Biochemist: A glutamate on one of the target's helices faces a glycine-rich loop of the binder. The target is a bacterial PIN domain-containing protein, and the binder is a nanobody.

Target: MVEVISLVDTNVLIRFLTNDRNPKYKALYSFFDSLEKGDIKAELKLIVLFQTVFVLKSYYEVPKKSIAKALLTILKLKGLKIKDKKIVIRTLELWNTHNIEIVDCYLIACLENDKQHLLYSYDRDFDKHNIRRKEP

Starting nanobody: EVQLVESGGGLVQPGGSLTLSCAASGFDGDFLYSAWYRQAPGKKRELVAGITIVGFTHYMDSVKGRFTISRDNAKNSVYLQMNSLRAEDTAVYYCATFEGAGGGRSFVWGQGTLVTVSS

Predicted structure:
């Protein structure tokens, strides 16, 4: 049986990380406490993680290293679930250590240990990584 | 086990300065959020200042411009620089952290350090 699990929106992460103390969000910290304890379970979708990166980097001008550290730490929360967690962690690590867009880091992370599949791309910069590339 | 130890409290004249420190031990991770609270006799504990892992800060109105919260991730330490101290700032100051390490404990509190501002 496949069950639908609760989701976390980008605004929840942004409000927490930017220390938004508007009284409207006063329950926000108890929510993260419940996630840490595992009393609440919620899924973070990959697109929401990427949107959070974009907002923190472009709008709030947070340094890349700080964003990567924050998200890697958030992924440790007991109640927070993310599909293919190991690939996501590797994506953030690659992004933190290379001058590569986060989506490209994700593609590399998906393929870098896969000898059977390749990346269809015209971008020769992928050849610098341990993945197979082919033009369509 | 995580422990927080506050230090730097003491007796100071109005207009003076103190730096409070909060050192974490038994901790092998990053704080998602750190804060200083205070409690004066007969009053409720109140949030003084907070700082997130990405460096965003918040201050209660009465301390804005006088207090500065900061963190040193390498030392797992949080600081409160208190300048232009007033009698109203007299309280026990508590450090609190939200670890986010997946261990099931979210908020850890220190034992407190007394700040007395008196002529």
């Amino acid at each position: 049986m496949v069950e639908v699990i609760s989701l976390v929106d980008t605004n929840v992460l942004i409000r927490f990380l930017t220390n938004d103390r508007n009284p409207k969000y006063k329950a926000l910290y108890s929510f993260f406490d419940s996630l840490e304890k595992g009393d609440i379970k919620a899924e973070l979708k990959l697109i929401v993680l990427f949107q959070t990166v974009f907002v923190l980097k472009s709008y709030y001008e947070v340094p890349k290293k700080s964003i990567a550290k924050a998200l890697l730490t958030i992924l440790k929360l007991k109640g927070l679930k993310i599909k293919d967690k190991k690939i996501v962690i590797r994506t953030l690590e690659l992004w933190n250590t290379h001058n590569i867009e986060i989506v490209d880091c994700y593609l590399i992370a998906c393929l870098e240990n896969d000898k059977q599949h390749l990346l269809y791309s015209y971008d020769r910069d992928f050849d610098k990584h341990n993945i197979r590339r082919k033009e369509p | 086990e995580v422990q927080l130890v506050e230090s730097g409290g003491g007796l100071v004249q109005p207009g003076g300065s103190l730096t409070l420190s909060c050192a974490a031990s038994g901790f092998d991770g990053d704080f998602l959020y750190s804060a200083w609270y205070r409690q004066a006799p007969g009053k409720k504990r109140e949030l003084v200042a907070g700082i997130t892992i990405v460096g965003f800060t918040h201050y209660m109105d009465s301390v804005k411009g006088r207090f500065t919260i900061s963190r040193d991730n390498a030392k797992n330490s949080v600081y409160l620089q208190m300048n232009s101290l007033r009698a109203e700032d007299t309280a026990v100051y508590y450090c609190a952290t939200f670890e986010g390490a997946g261990g099931g404990r979210s908020f850890v509190w220190g034992q407190g350090t007394l700040v007395t501002v008196s002529s």

Structural biologist: That is target Glu36, numbering each chain sequentially. The structures and binding effects here all come from predictions, so experiments might disagree. Each variant edits the baseline, our best nanobody so far, and is compared with it.

Biochemist: What comes of threonine 57 to serine in CDR2, with glycine 102 to serine in CDR3?

Structural biologist: Predicted affinity falls. Thr57 only grazes target Asn19, but binder Gly102 and Gly103 make backbone hydrogen bonds to target Glu36, and these disappear. The loop may need glycine's flexibility, though either edit could be responsible.

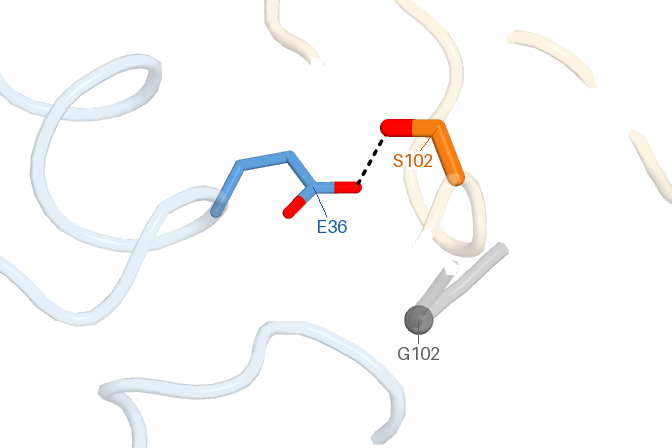
Glycine 102 to serine near target Glu36, with the old residue gray, the new orange and the target blue. These views use one predicted model apiece and draw its polar contacts as dashes; the text goes by what most predictions agree on, which may be fewer bonds.

Biochemist: And threonine 52 to methionine, in CDR2?

Structural biologist: Predicted affinity falls sharply, and no reliable binding pose emerges. Threonine hydrogen-bonds to the backbone of target Leu17; methionine lacks the hydroxyl and is probably too long.

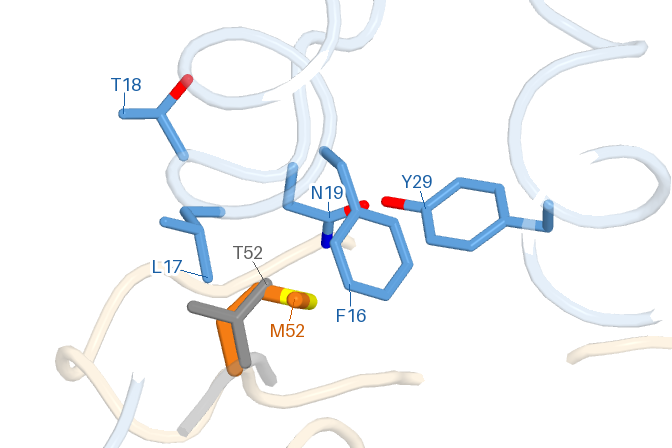
Threonine 52 to methionine beside target Leu17 and Asn19.

Biochemist: Glycine 102 to arginine?

Structural biologist: There is a steep fall in predicted affinity, with the nanobody's placement uncertain. As with serine, a side chain may disturb the turn around target Glu36.

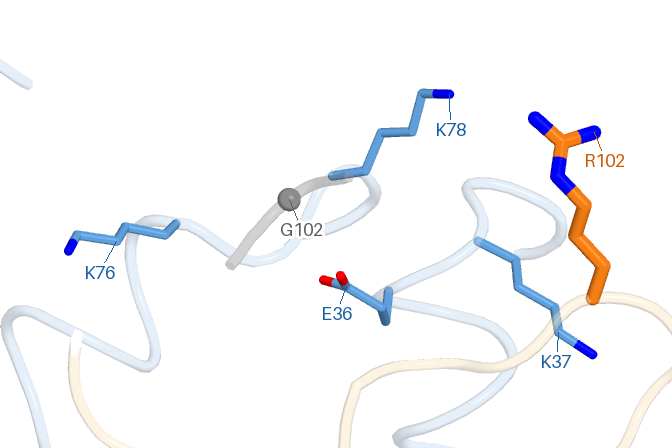
Glycine 102 to arginine, overlaid on the earlier pose near target Glu36 and Lys76.

Biochemist: Valine 54 to leucine in CDR2, with alanine 101 to serine in CDR3?

Structural biologist: Predicted affinity rises, making this the baseline. Leucine keeps valine's contacts with target Leu17, Val62 and Ser66 and also reaches Leu56 and Ala70, apparently filling a hydrophobic pocket better. Serine adds hydrogen bonds to target Glu36. Either edit, or both, may help.

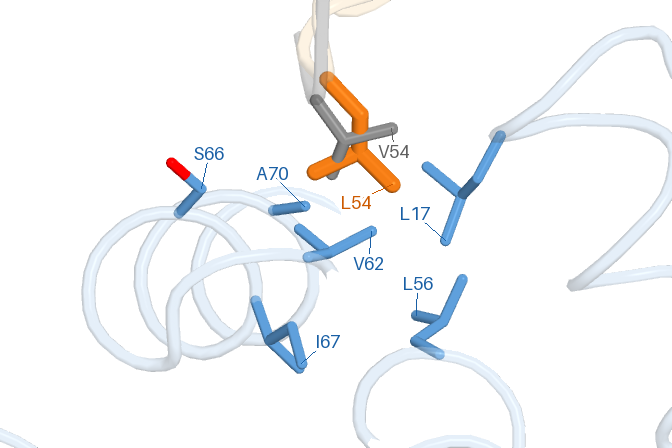
Valine 54 to leucine among target Leu17, Leu56, Val62 and Ala70.

Biochemist: Aspartate 30 to glutamate in CDR1, with serine 101 to lysine?

Structural biologist: Predicted affinity falls. Glutamate keeps the charge but loses aspartate's salt bridge to target Lys69, while lysine gives up serine's hydrogen bonds to target Glu36.

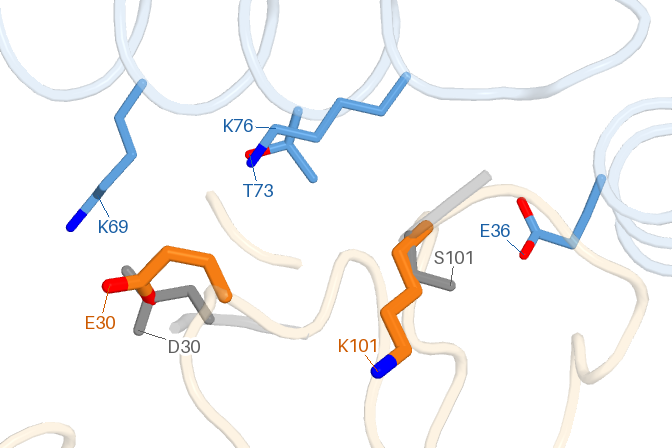
Aspartate 30 to glutamate and serine 101 to lysine, with target Lys69 and Glu36.

Biochemist: What about phenylalanine 98 to tryptophan, in CDR3?

Structural biologist: It brings a fall in predicted affinity. Both side chains lie against target Phe16, Phe32, Asp33 and Glu36, but binder Ser101 loses its side-chain bond to Glu36. Perhaps the extra bulk nudges the loop.

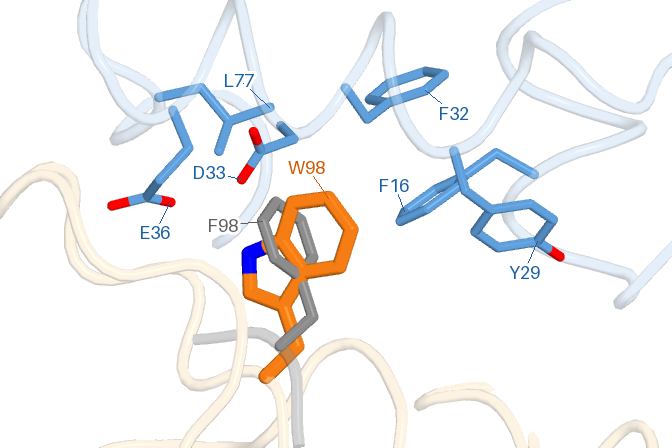
Phenylalanine 98 to tryptophan against target Phe16, Phe32 and Glu36.

Biochemist: Histidine 58 to tyrosine in CDR2, with glutamate 99 to tyrosine in CDR3?

Structural biologist: Predicted affinity holds about level, so the baseline stays. Position 58 trades a hydrogen bond to target Asn19 for contact with Asn22 and Pro23. Position 99 only brushes target Glu36 either way.

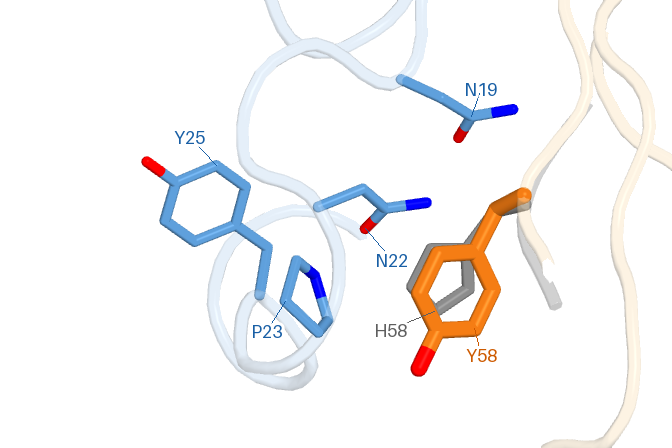
Histidine 58 to tyrosine near target Asn19, Asn22 and Pro23.

Biochemist: Tyrosine 33 to arginine in CDR1, with phenylalanine 56 to isoleucine in CDR2?

Structural biologist: Predicted affinity falls a long way, leaving no dependable pose. The edits remove aromatic rings from target Tyr29 and from the Thr18, Tyr60 and Val62 patch; their effects cannot be separated here.

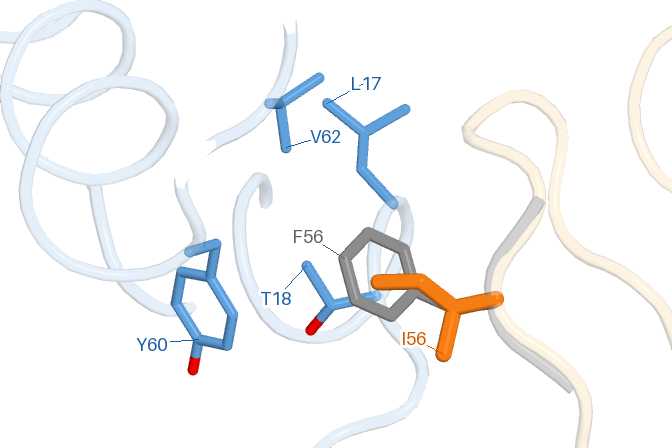
Phenylalanine 56 to isoleucine, overlaid on the earlier pose near target Tyr60 and Val62.

Biochemist: Aspartate 30 to tryptophan, with glutamate 99 to histidine?

Structural biologist: Predicted affinity falls. Tryptophan touches target Lys69 but cannot form the salt bridge. Position 99 stays peripheral, while binder Gly104 loses its backbone bond to target Glu36.

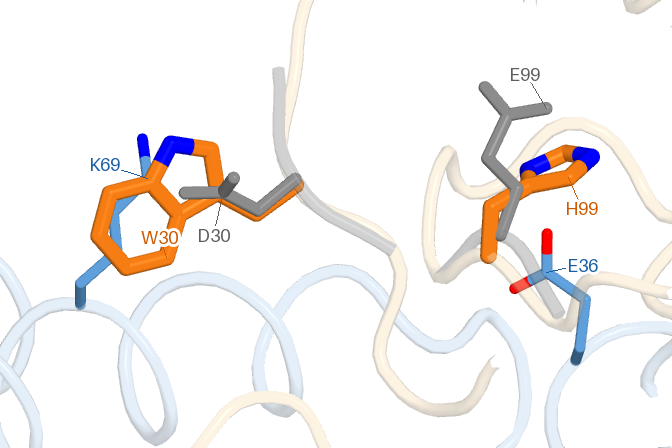
Aspartate 30 to tryptophan and glutamate 99 to histidine, with target Lys69 and Glu36.

Biochemist: Histidine 58 to asparagine, with serine 101 to glutamine?

Structural biologist: With this pair, predicted affinity falls. Position 58 moves from target Asn19 to Arg21, and position 101 bonds to target Lys76 instead of Glu36. New backbone bonds to Asn19 apparently do not compensate.

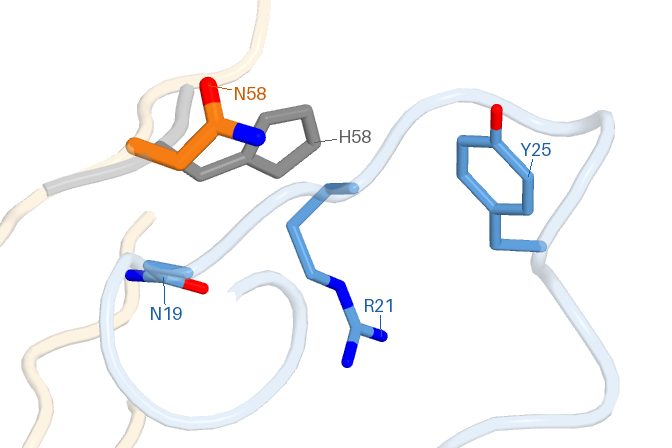
Histidine 58 to asparagine near target Asn19 and Arg21.

Biochemist: Phenylalanine 56 to isoleucine, now with arginine 105 to serine in CDR3?

Structural biologist: Predicted affinity falls heavily. Isoleucine keeps target Thr18 but loses Tyr60 and Val62, whereas position 105 hardly engages either way. The missing ring is the likelier cause, though no variant isolates it.

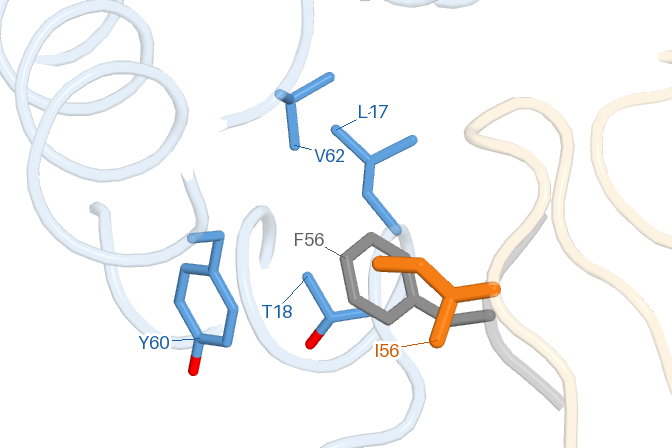
Phenylalanine 56 to isoleucine beside target Thr18, Tyr60 and Val62.

Biochemist: How about phenylalanine 107 to tryptophan, in CDR3?

Structural biologist: Predicted affinity rises, and the edit joins the baseline. The larger ring keeps target Tyr29 and extends to Asp33, which seems to outweigh binder Ser101 losing a hydrogen bond to target Glu36.

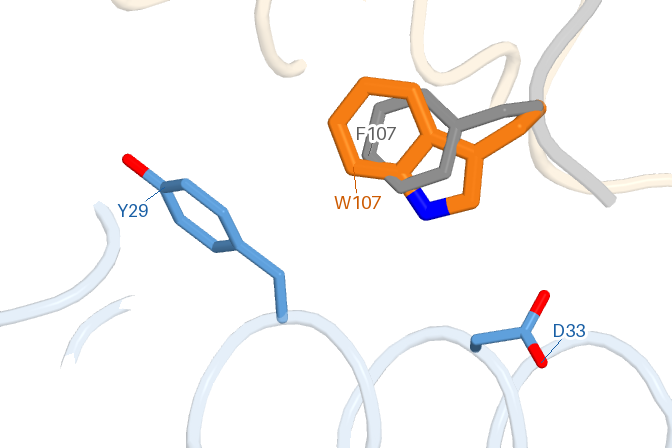
Phenylalanine 107 to tryptophan beside target Tyr29 and Asp33.

Biochemist: Tyrosine 33 to glutamine, with glycine 100 to alanine in CDR3?

Structural biologist: Together they give a rise in predicted affinity, and both carry forward. Glutamine retains target Tyr29 and adds packing and a hydrogen bond at target Phe16, bonding to its backbone. Alanine's methyl meets target Leu77. Either could account for the gain.

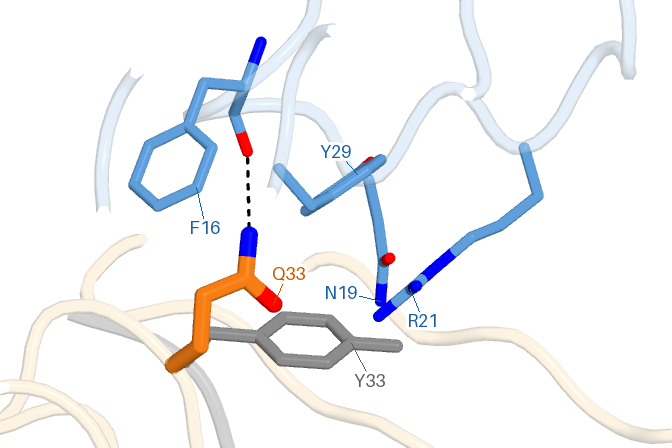
Tyrosine 33 to glutamine near target Phe16 and Tyr29.

Biochemist: Isoleucine 51 to serine and isoleucine 53 to tryptophan, both in CDR2?

Structural biologist: Predicted affinity falls sharply. Tryptophan keeps target Lys69 and Ala70 but loses Thr73, which hardly explains so much. Ile51 has no persistent target contact and may instead support the nanobody's fold.

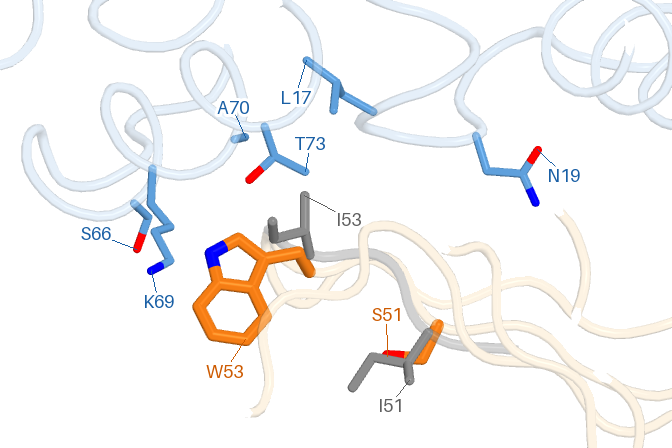
Isoleucine 51 to serine and isoleucine 53 to tryptophan, with target Lys69, Ala70 and Thr73.

Biochemist: Leucine 32 to tryptophan in CDR1, with arginine 105 to leucine?

Structural biologist: The fall in predicted affinity is large, with no trustworthy pose. Leu32 nestles among target Phe16, Thr73, Ile74 and Leu77, where tryptophan probably cannot fit. Binder Arg105, at the margin, seems less likely to matter.

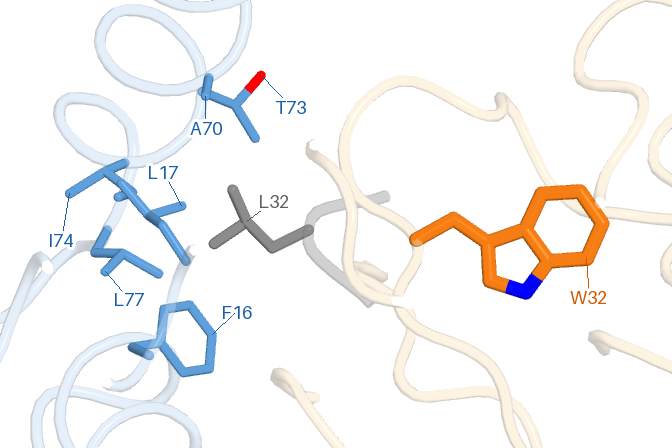
Leucine 32 to tryptophan among target Phe16, Thr73, Ile74 and Leu77.

Biochemist: Leucine 54 to asparagine, with alanine 100 to methionine?

Structural biologist: Predicted affinity falls steeply, and the nanobody shifts. Polar asparagine leaves the hydrophobic pocket for target Thr18, while methionine meets target Leu72 and Thr73 instead of Leu77. Binder Leu32 also loses most of its original packing. Either edit could drive the movement.

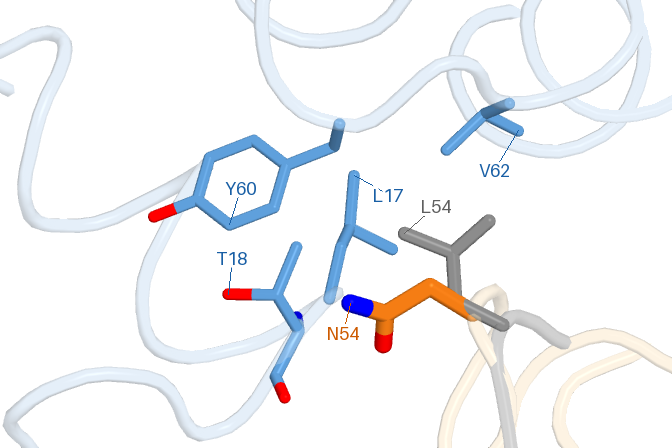
Leucine 54 to asparagine near target Leu17 and Thr18, with the old binder overlaid on the new pose.

Biochemist: Isoleucine 51 to aspartate, with phenylalanine 98 to arginine?

Structural biologist: Predicted affinity falls far, and the complex cannot be placed confidently. One charge replaces the ring against target Phe32 and Leu77, and the other may be buried within the nanobody; both are plausibly costly.

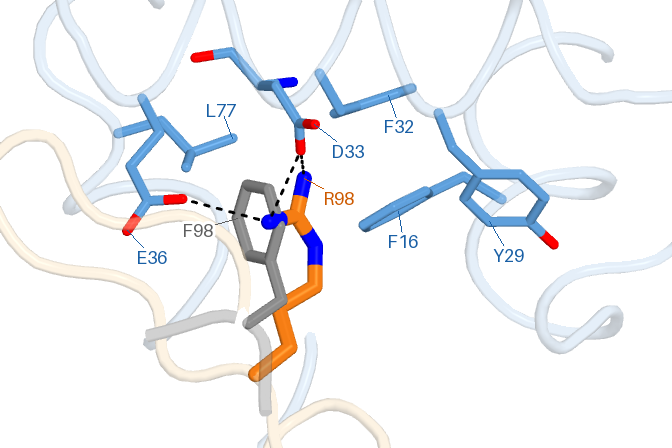
Phenylalanine 98 to arginine near target Phe32, Glu36 and Leu77.

Biochemist: And glycine 104 to lysine, in CDR3?

Structural biologist: Predicted affinity is essentially unchanged, and the baseline keeps glycine. The backbone bond to target Glu36 goes, perhaps offset by binder Phe98 reaching target Phe16 and binder Ala100 reaching target Thr73.

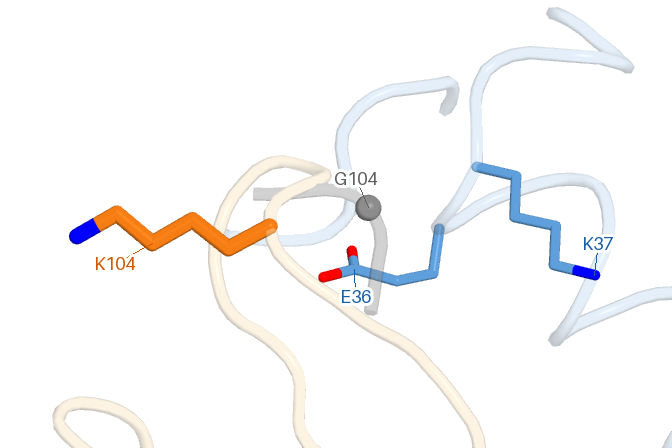
Glycine 104 to lysine near target Glu36 and Lys37.

Biochemist: Which design comes out best?

Structural biologist: The one combining tyrosine 33 to glutamine, valine 54 to leucine, glycine 100 to alanine, alanine 101 to serine and phenylalanine 107 to tryptophan. Its predicted affinity is far above the start's, with a confidently modelled interface.

Final nanobody: EVQLVESGGGLVQPGGSLTLSCAASGFDGDFLQSAWYRQAPGKKRELVAGITILGFTHYMDSVKGRFTISRDNAKNSVYLQMNSLRAEDTAVYYCATFEASGGGRSWVWGQGTLVTVSS

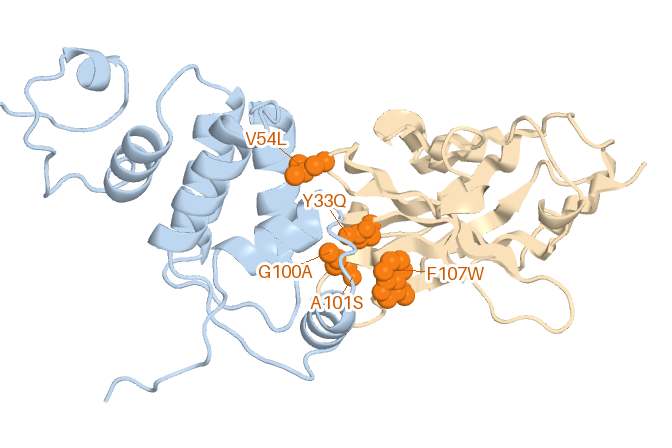
The final complex, with the target pale blue, the binder pale orange and the changed side chains as orange spheres.

Biochemist: So what does this target want from a binder?

Structural biologist: The predictions favor hydrophobic side chains of closely matched size. On the binder, that means leucines at 32 and 54 for the pockets, isoleucine at 53, and phenylalanines at 56 and 98, against target Tyr60 and Phe32 respectively. There is room for tryptophan at 107, beside target Asp33.

They also favor well-placed polar groups: binder Thr52 and Gln33 bonding to the target's backbone, and Asp30 pairing with a target lysine, Lys76 in the final design. Small residues at 100 to 103, especially Gly102, appear to let CDR3 hydrogen-bond around target Glu36, while 104 is more tolerant.

They argue against extra bulk at binder positions 32, 52, 53 and 98, long side chains at 101, and polar or charged replacements at 51, 54 and 98, although most of those warnings rest on paired edits.